Q: What are the two sequences?

A: The target is an EF-hand domain-containing protein from Pancrustacea, possibly a single domain of it: MDKISAAQLEVLKRTFSMFDSDKSGFVPTNKIAGILNTLDIKFSEDDVVKKIETIDTGNEGKLNFDNFLIILGNYMAEDDEDDEAMYEELKEAFRLYDKEGNGYITTSTLKEILKELDNKLSDEDLDGIIEEIDEDGSGTVDFDEFMEMMTG

The binder is a nanobody, which starts as: QVQLVESGGGLVQTGDSLRLSCAASGRTFSIIEMGWFRQAPGKERELVAAILVKAGDTYYADFAKGRFTISRDNAKNMLYLRMSSLKPEDTAVYYCAAYTRGLFSSGFRLREYWGQGTQVTVSS

Predicted structure:
Amino acid sequence: MDKISAAQLEVLKRTFSMFDSDKSGFVPTNKIAGILNTLDIKFSEDDVVKKIETIDTGNEGKLNFDNFLIILGNYMAEDDEDDEAMYEELKEAFRLYDKEGNGYITTSTLKEILKELDNKLSDEDLDGIIEEIDEDGSGTVDFDEFMEMMTG
Amino acid sequence: QVQLVESGGGLVQTGDSLRLSCAASGRTFSIIEMGWFRQAPGKERELVAAILVKAGDTYYADFAKGRFTISRDNAKNMLYLRMSSLKPEDTAVYYCAAYTRGLFSSGFRLREYWGQGTQVTVSS
């Protein structure tokens, strides 16, 4: 997998070991969706089922580590250019909602923006982001602080 | 940006217990895994234990099983390593590590952050 960094590979090895509790060398295919979720990887359940069927041709219901990597490899491959495009879209969305140019928007508006731009974020993820940004509980988000947090 | 600060190291005797702490700050909402590593003099850095933040599942190196416990306080963004039955071979600098994913990435991208380390010395 030429798209997997050394750090990514080590995290995936540990994750595989965590879900191979019997040390059998295999992870059940019915746990793959849960693993993707715990790694915060967005996926379609139908897509995962299809990809597993492609790899688990004998329908054994389990994957060794190599096949696990092949499956997870379909969900890796991050593009730094995609990150930049998302940040620019967030900037534009923030400006659209801050029509008066105050330099801030409400936390509920920010939650809406983030959901529209990246629906991979769970409600727990969004609540965590909002709590980190809105330290004083004001209910508003300073644009400069938010952008620094997102780009830093 | 995630900052990690370890504490709790020191000089202890064989058989003692010790708890290491790691305070995480910054973009902690993006952390998917945290872990403890150690590096003894003349040796390479090695994993001690890891924990998946969302699922809570843990992983231990063989030498740590039964003696060390990793845990996390999600509300306080604190990672702990409780070490018991300490041996001289546990003498090392212990490092906290955090692994984050890109917030807006469509796929799995991992960034790695390390603390400064805390010295644990176990006398015989």
């Amino acid at each position: 997998m030429d798209k997997i960094s050394a750090a990514q590979l080590e995290v995936l090895k540990r994750t595989f070991s965590m879900f191979d509790s019997d040390k059998s060398g295999f992870v059940p295919t019915n746990k793959i969706a849960g693993i993707l979720n715990t790694l915060d990887i967005k996926f379609s359940e139908d897509d995962v089922v299809k990809k597993i069927e492609t790899i688990d041709t004998g329908n054994e219901g389990k994957l060794n580590f190599d096949n696990f990597l092949i499956i997870l490899g379909n969900y890796m491959a991050e593009d730094d250019e995609d990150d930049e495009a998302m940040y620019e879209e967030l900037k534009e969305a923030f400006r659209l909602y801050d029509k008066e140019g105050n330099g801030y928007i409400t936390t509920s508006t920010l939650k809406e923006i983030l959901k529209e731009l990246d629906n991979k974020l769970s409600d727990e993820d969004l609540d965590g982001i909002i709590e980190e940004i809105d330290e004083d509980g004001s209910g508003t988000v300073d644009f400069d602080e938010f952008m620094e947090m997102m780009t830093g | 940006q995630v900052q990690l600060v370890e504490s709790g190291g020191g000089l202890v005797q064989t058989g003692d217990s010790l708890r290491l702490s790691c305070a995480a700050s910054g973009r902690t909402f993006s952390i998917i895994e945290m872990g403890w590593f150690r590096q003894a003099p003349g040796k390479e850095r090695e994993l001690v234990a890891a924990i998946l933040v969302k699922a809570g599942d843990t992983y231990y190196a063989d030498f740590a099983k039964g003696r060390f416990t990793i845990s996390r306080d999600n509300a306080k963004n604190m990672l702990y390593l409780r070490m018991s039955s300490l041996k001289p071979e546990d003498t090392a600098v212990y490092y906290c590590a955090a692994y984050t994913r890109g917030l807006f990435s469509s796929g799995f991208r991992l960034r790695e952050y390390w603390g400064q380390g805390t010295q644990v010395t176990v006398s015989s």

Q: What is the site like?

A: It is mostly helical, with hydrophobic residues such as target Val11, Met18, Leu39 and Met150 among charged ones such as Arg14, Asp40 and Glu132. The nanobody meets it mainly through its CDR loops. Numbering is sequential along each chain, without an antibody scheme. All structures and binding effects here are computed by a model, not measured.

Q: What happens with A50G and K54R in CDR2, plus F108Y in CDR3?

A: Predicted binding is weaker, so the starting design remains the baseline. Binder Ala50 only grazes the target, Lys54 forms a salt bridge with target Asp40, and Phe108 nestles among target Leu12, Leu39, Ile41 and Met76. A hydroxyl may suit that greasy pocket poorly, but the variant has no reliable pose and the substitutions cannot be separated.

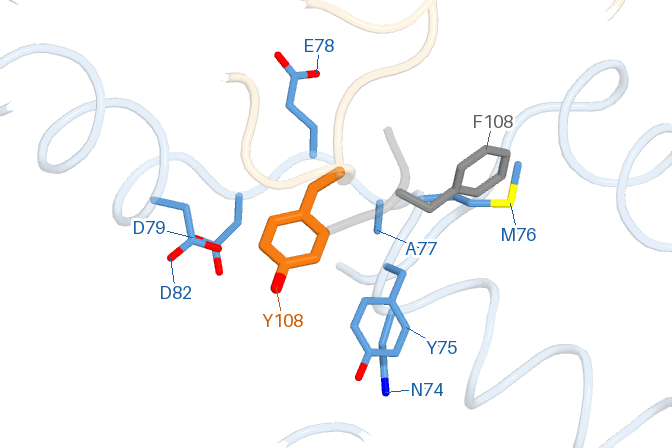
F108Y near target Tyr75, Met76 and Ala77, with the old side chain gray, the new one orange and target residues blue. Each close-up shows one of several predicted models, with close polar atoms joined by dashes; some don't hold up in repeat predictions, and the text doesn't count them.

Q: What about D57F in CDR2?

A: Computed binding is about level, and the baseline stays. Binder Asp57 rests against target Met18, and phenylalanine reaches Phe19 as well. Meanwhile binder Arg101 loses its salt bridge to target Asp40, which may offset the added hydrophobic contact.

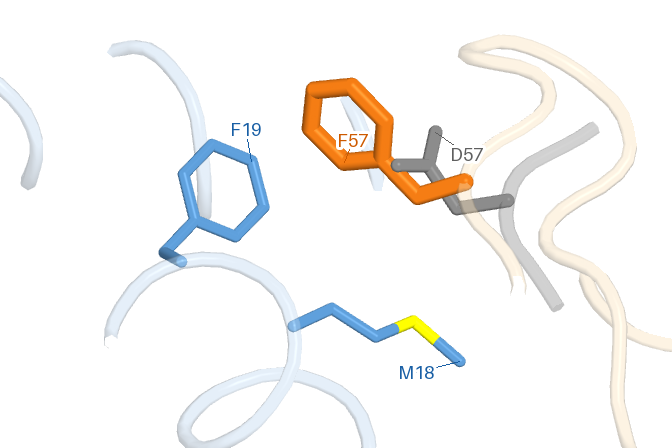
D57F with target Met18 and Phe19.

Q: And L52F in CDR2 with G107R in CDR3?

A: The pair is superior by the score and becomes the baseline. Binder Phe52 keeps leucine's contacts with target Met18 and Thr38 and adds Val11. Where Gly107 hardly met the target, arginine hydrogen-bonds to the backbone of target Met76, touches Ala77 and forms a salt bridge with Asp82. Either fuller packing or the new charge pairing could be responsible.

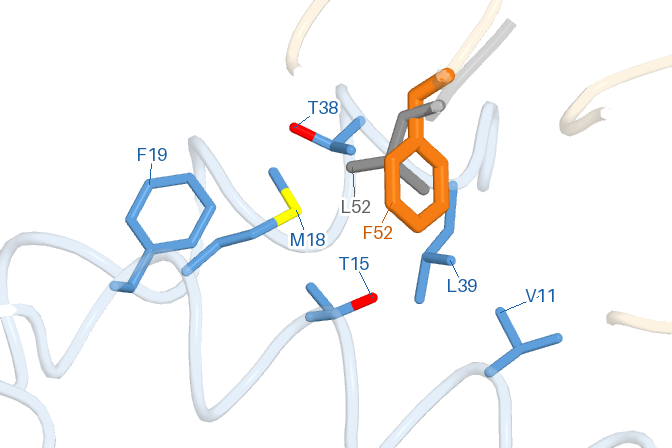
L52F among target Val11, Thr15, Met18 and Thr38.

Q: How do S30T in CDR1 and Y59T in CDR2 fare?

A: They are predicted to be harmless, with no real gain, and are not kept. Binder position 30 goes from no steady contact to brushing target Met149 and Gly152. Thr59 retains target Arg14 but loses tyrosine's contacts with Ser17 and Met18, so those may be dispensable or compensated nearby.

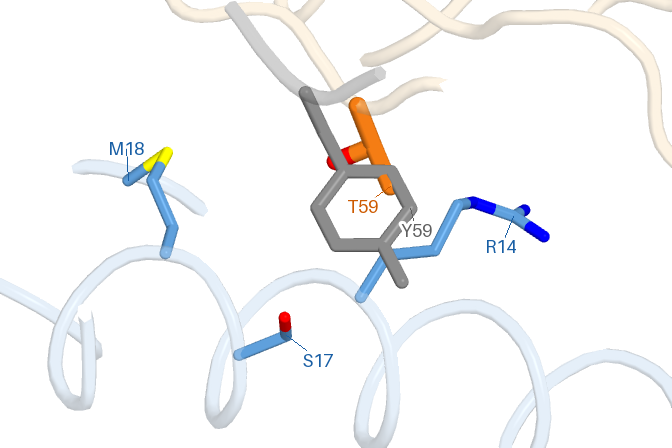
Y59T beside target Arg14, Ser17 and Met18.

Q: What comes of E33W in CDR1 with G102Q in CDR3?

A: Computed binding goes down sharply, and both are discarded. Binder Glu33 forms a salt bridge with target Arg14, which tryptophan cannot do. Gly102 lies lightly against the target's tail, Met149 to Gly152, where glutamine would add polar bulk. With no dependable pose for the variant, either could be the cause.

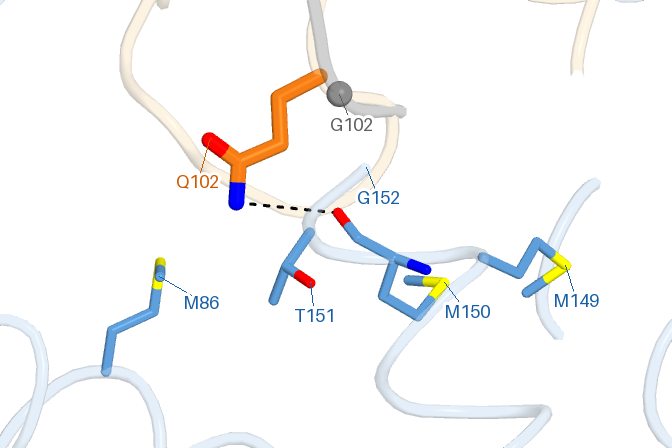
G102Q with target Met86 and Met149 to Gly152.

Q: What does F104H do in CDR3?

A: It is about equal by the score, so phenylalanine stays. Binder His104 keeps contacts with target Met86, Leu90 and Met150, including a backbone hydrogen bond to Met150, but loses Glu89 and Leu117. A smaller, more polar ring apparently preserves enough of the fit.

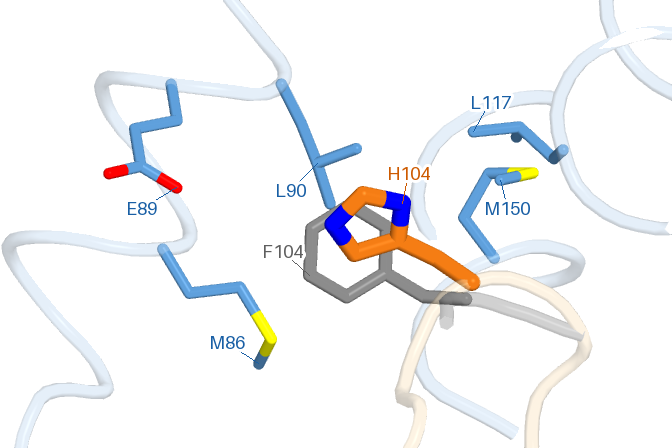
F104H among target Met86, Glu89, Leu90, Leu117 and Met150.

Q: And R101Q, in the same loop?

A: Predicted binding is stronger, and the substitution joins the baseline. Binder Arg101 touches target Asp40 and hydrogen-bonds to its backbone, but also sits near the like charge of target Lys42. Glutamine keeps the side-by-side contact without the charge, and binder Ser105 gains a backbone hydrogen bond with Lys42. A neutral residue may let the loop settle better here.

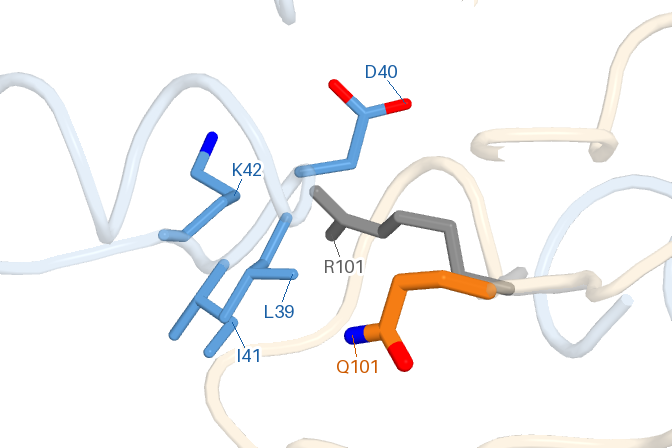
R101Q beside target Asp40 and Lys42.

Q: What about L103S with R111F, both in CDR3?

A: Together they are computed to be highly unfavorable and are dropped. Binder Leu103 lies against target Met149, with a backbone hydrogen bond to Met150, while Arg111 touches target Gly152. Serine removes hydrophobic surface and phenylalanine removes a charge near the target's C-terminus, but no trustworthy pose shows which matters.

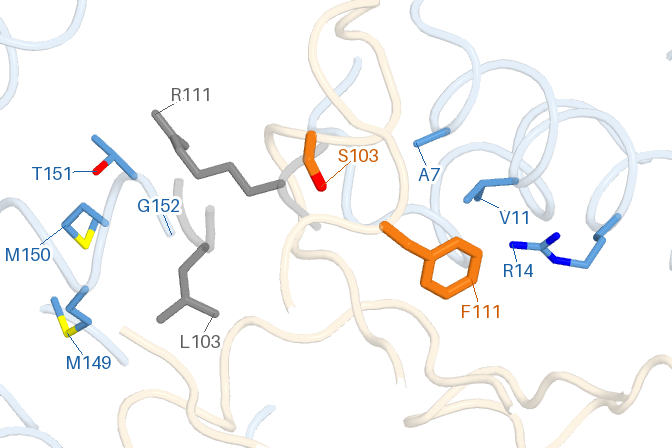
L103S and R111F laid onto the baseline pose, with target Val11, Arg14 and Met149 to Gly152.

Q: What is the effect of G102L in CDR3?

A: It is predicted to be helpful and is carried forward. Glycine only skims the target, whereas binder Leu102 presses against target Met86, Leu90 and Met150. Binder Phe29 and Leu103 also gain hydrophobic contacts, though CDR1 loses hydrogen bonds to target Glu132. Leucine probably fills a vacant nonpolar space.

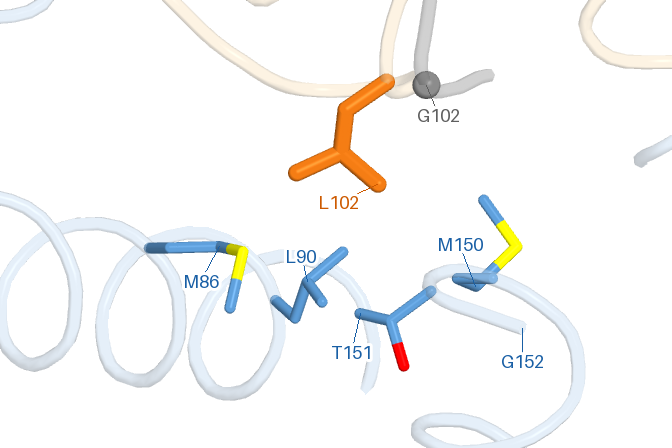
G102L with target Met86, Leu90 and Met150.

Q: How does L110Y in CDR3 do?

A: It is inferior by the score, so leucine stays. Binder Tyr110 keeps the contacts with target Ala7, Gln8 and Val11 and adds a hydrogen bond to Arg14. However, binder Tyr99 loses target Val11 and Phe52 loses Arg14. The larger ring may disturb its neighbors, though the contacts give no firm explanation.

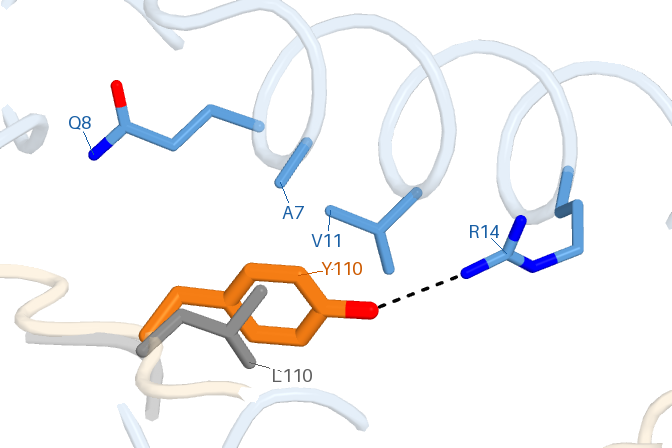
L110Y against target Ala7, Gln8, Val11 and Arg14.

Q: What about S30G, K54S and L103P, one in each CDR?

A: Computed binding goes up, and all three enter the baseline. Binder position 30 has no steady contact before or after. Ser54 gives up lysine's salt bridge to target Asp40 and hydrogen bond to the Asn37 backbone, and merely brushes Thr38. Pro103 keeps leucine's contacts with target Leu117 and Met150. Proline may stiffen the loop usefully, but no substitution can be credited alone.

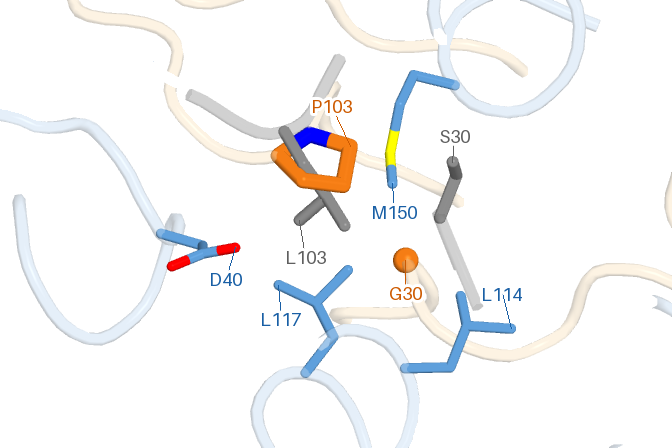
L103P and S30G with target Asp40, Leu114, Leu117 and Met150.

Q: And R27L and I32F in CDR1, with P103S in CDR3?

A: Predicted binding is much weaker, leaving the baseline unchanged. Binder Arg27 forms a salt bridge with target Glu132 and hydrogen-bonds to the backbones of Glu148 and Met149, which leucine's side chain cannot do. Phenylalanine may crowd target Leu39 where Ile32 fits, and serine offers target Leu117 and Met150 less nonpolar surface than proline. The variant cannot be placed with confidence, so these remain guesses.

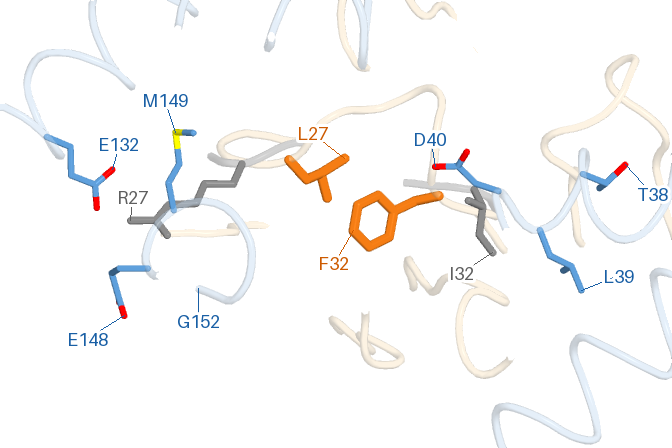
R27L and I32F laid onto the baseline pose, near target Leu39, Asp40, Glu132 and Met149.

Q: What happens with Q101R and S106G in CDR3?

A: The pair is far inferior by the score and is set aside. Binder Arg101 adds a salt bridge and a hydrogen bond to glutamine's contact with target Asp40. Gly106 keeps a backbone hydrogen bond to target Glu89 but loses serine's side-chain bond to it and the contact with Lys42. Binder Ser105 also loses its backbone bond to Lys42, suggesting a loosened loop.

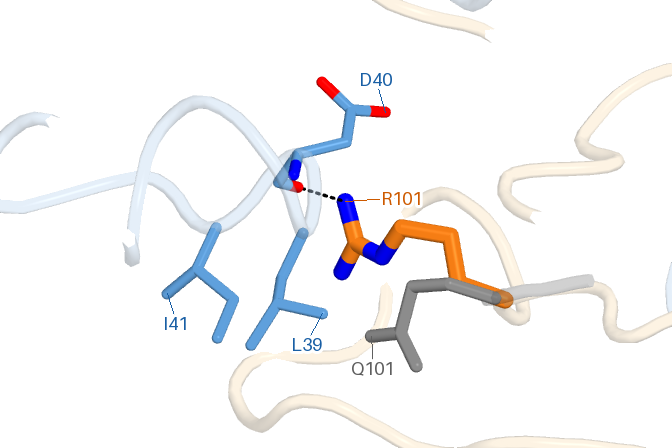
Q101R beside target Leu39, Asp40 and Ile41.

Q: What does L110Q do?

A: It is predicted to be very harmful and is not kept. Binder Leu110 covers target Ala7, Gln8 and Val11, and with glutamine no convincing pose emerges. Taken with the tyrosine result, this suggests that the patch prefers a compact, nonpolar side chain.

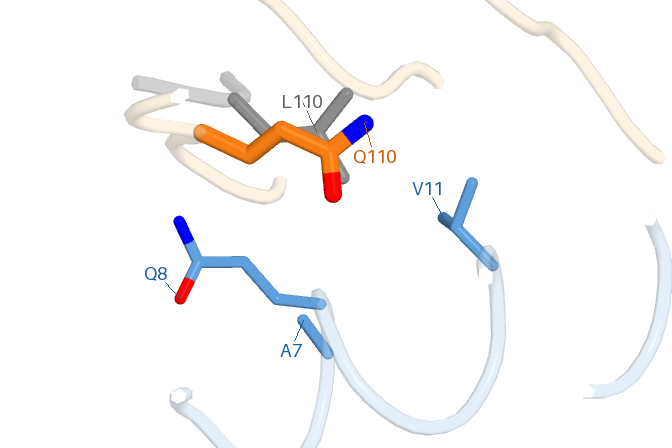
L110Q with target Ala7, Gln8 and Val11.

Q: And D57Y in CDR2?

A: Predicted binding is essentially unchanged, so aspartate remains. Both side chains touch target Met18. As with phenylalanine, a ring brings no clear gain, so this binder position seems tolerant.

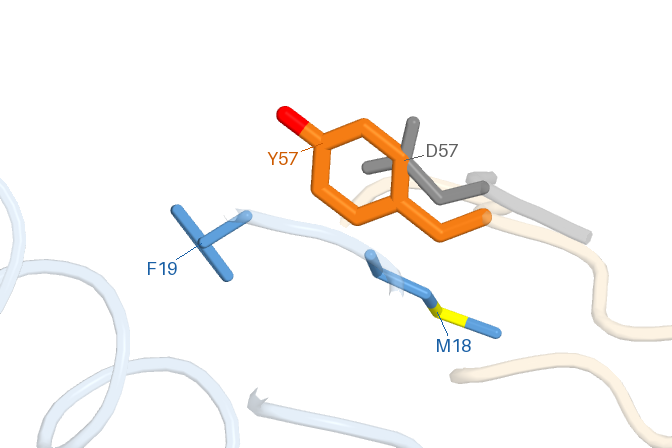
D57Y near target Met18 and Phe19.

Q: What about Q101R by itself?

A: It is computed to be unfavorable, and glutamine stays. Binder Arg101 forms salt bridges with target Asp40 and Asp118, but the pose shifts, and binder Phe29 trades target Leu114 and Leu117 for Leu121 and Ile129. The displacement may cost more than the charges supply. The drop is smaller than with S106G included, which suggests that binder Ser106 contributes too.

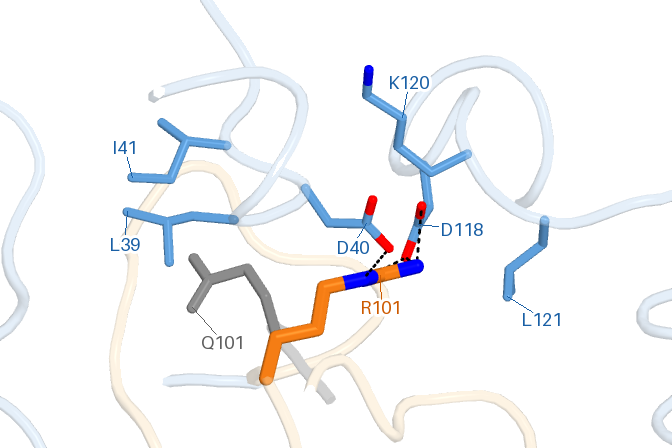
Q101R with target Asp40, Asp118 and Lys120.

Q: How do S106P and R109T in CDR3 fare?

A: Computed binding goes down, and neither is adopted. Binder Pro106 loses serine's hydrogen bonds to target Glu89 and makes only glancing contacts. Thr109 loses arginine's salt bridges to target Asp82 and Glu89 and its contact with Met86. Both withdraw partners from an acidic patch, a plausible cause, though their shares are unknown.

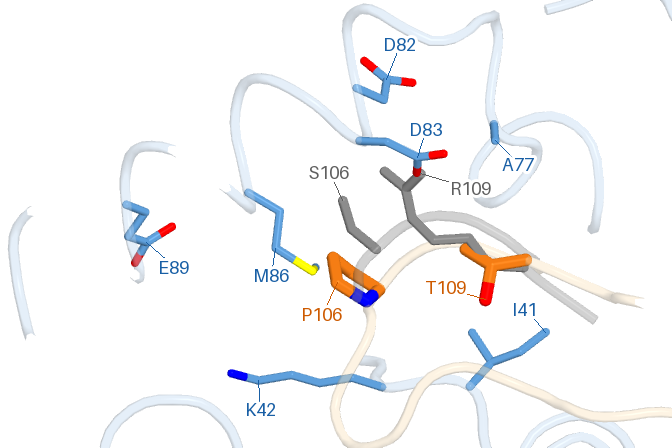
S106P and R109T near target Lys42, Asp82, Met86 and Glu89.

Q: Which design is best overall?

A: It is the one carrying S30G, L52F, K54S, R101Q, G102L, L103P and G107R. Its predicted binding is much stronger than the starting design's, and its interface is modelled with confidence: QVQLVESGGGLVQTGDSLRLSCAASGRTFGIIEMGWFRQAPGKERELVAAIFVSAGDTYYADFAKGRFTISRDNAKNMLYLRMSSLKPEDTAVYYCAAYTQLPFSSRFRLREYWGQGTQVTVSS

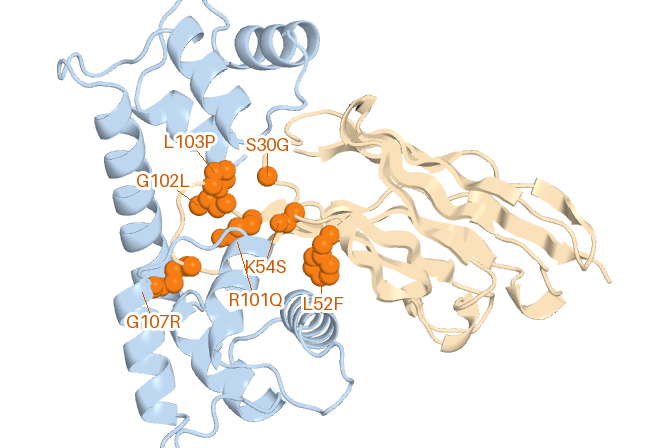
The final complex, with the target pale blue, the binder pale orange and side chains that differ from the start as orange spheres.

Q: What does this target want from a binder?

A: The predictions favor hydrophobic contact, largely from CDR3. Binder Phe29, Leu102, Pro103 and Phe104 gather around target Met150, Phe108 fills the pocket by target Leu12 and Ile41, and Leu110 covers target Val11. Binder Phe52 lies against target Met18, though it was only tested together with Arg107. The clearest single preferences are leucine at binder positions 102 and 110 and neutral glutamine at 101.

Polar partners surround this core: binder Arg27 for target Glu132, Glu33 for Arg14, and Ser106 and Arg109 for Glu89. They look worth keeping, although each was changed only in combination. Binder position 57 tolerates aromatic rings, and 104 accepts histidine.

The predictions argue against arginine at binder position 101, polar or bulkier residues at 110 and, less certainly, serine at 103 or removing the hydroxyl at 106. An added salt bridge or hydrogen bond does not by itself mean stronger predicted binding.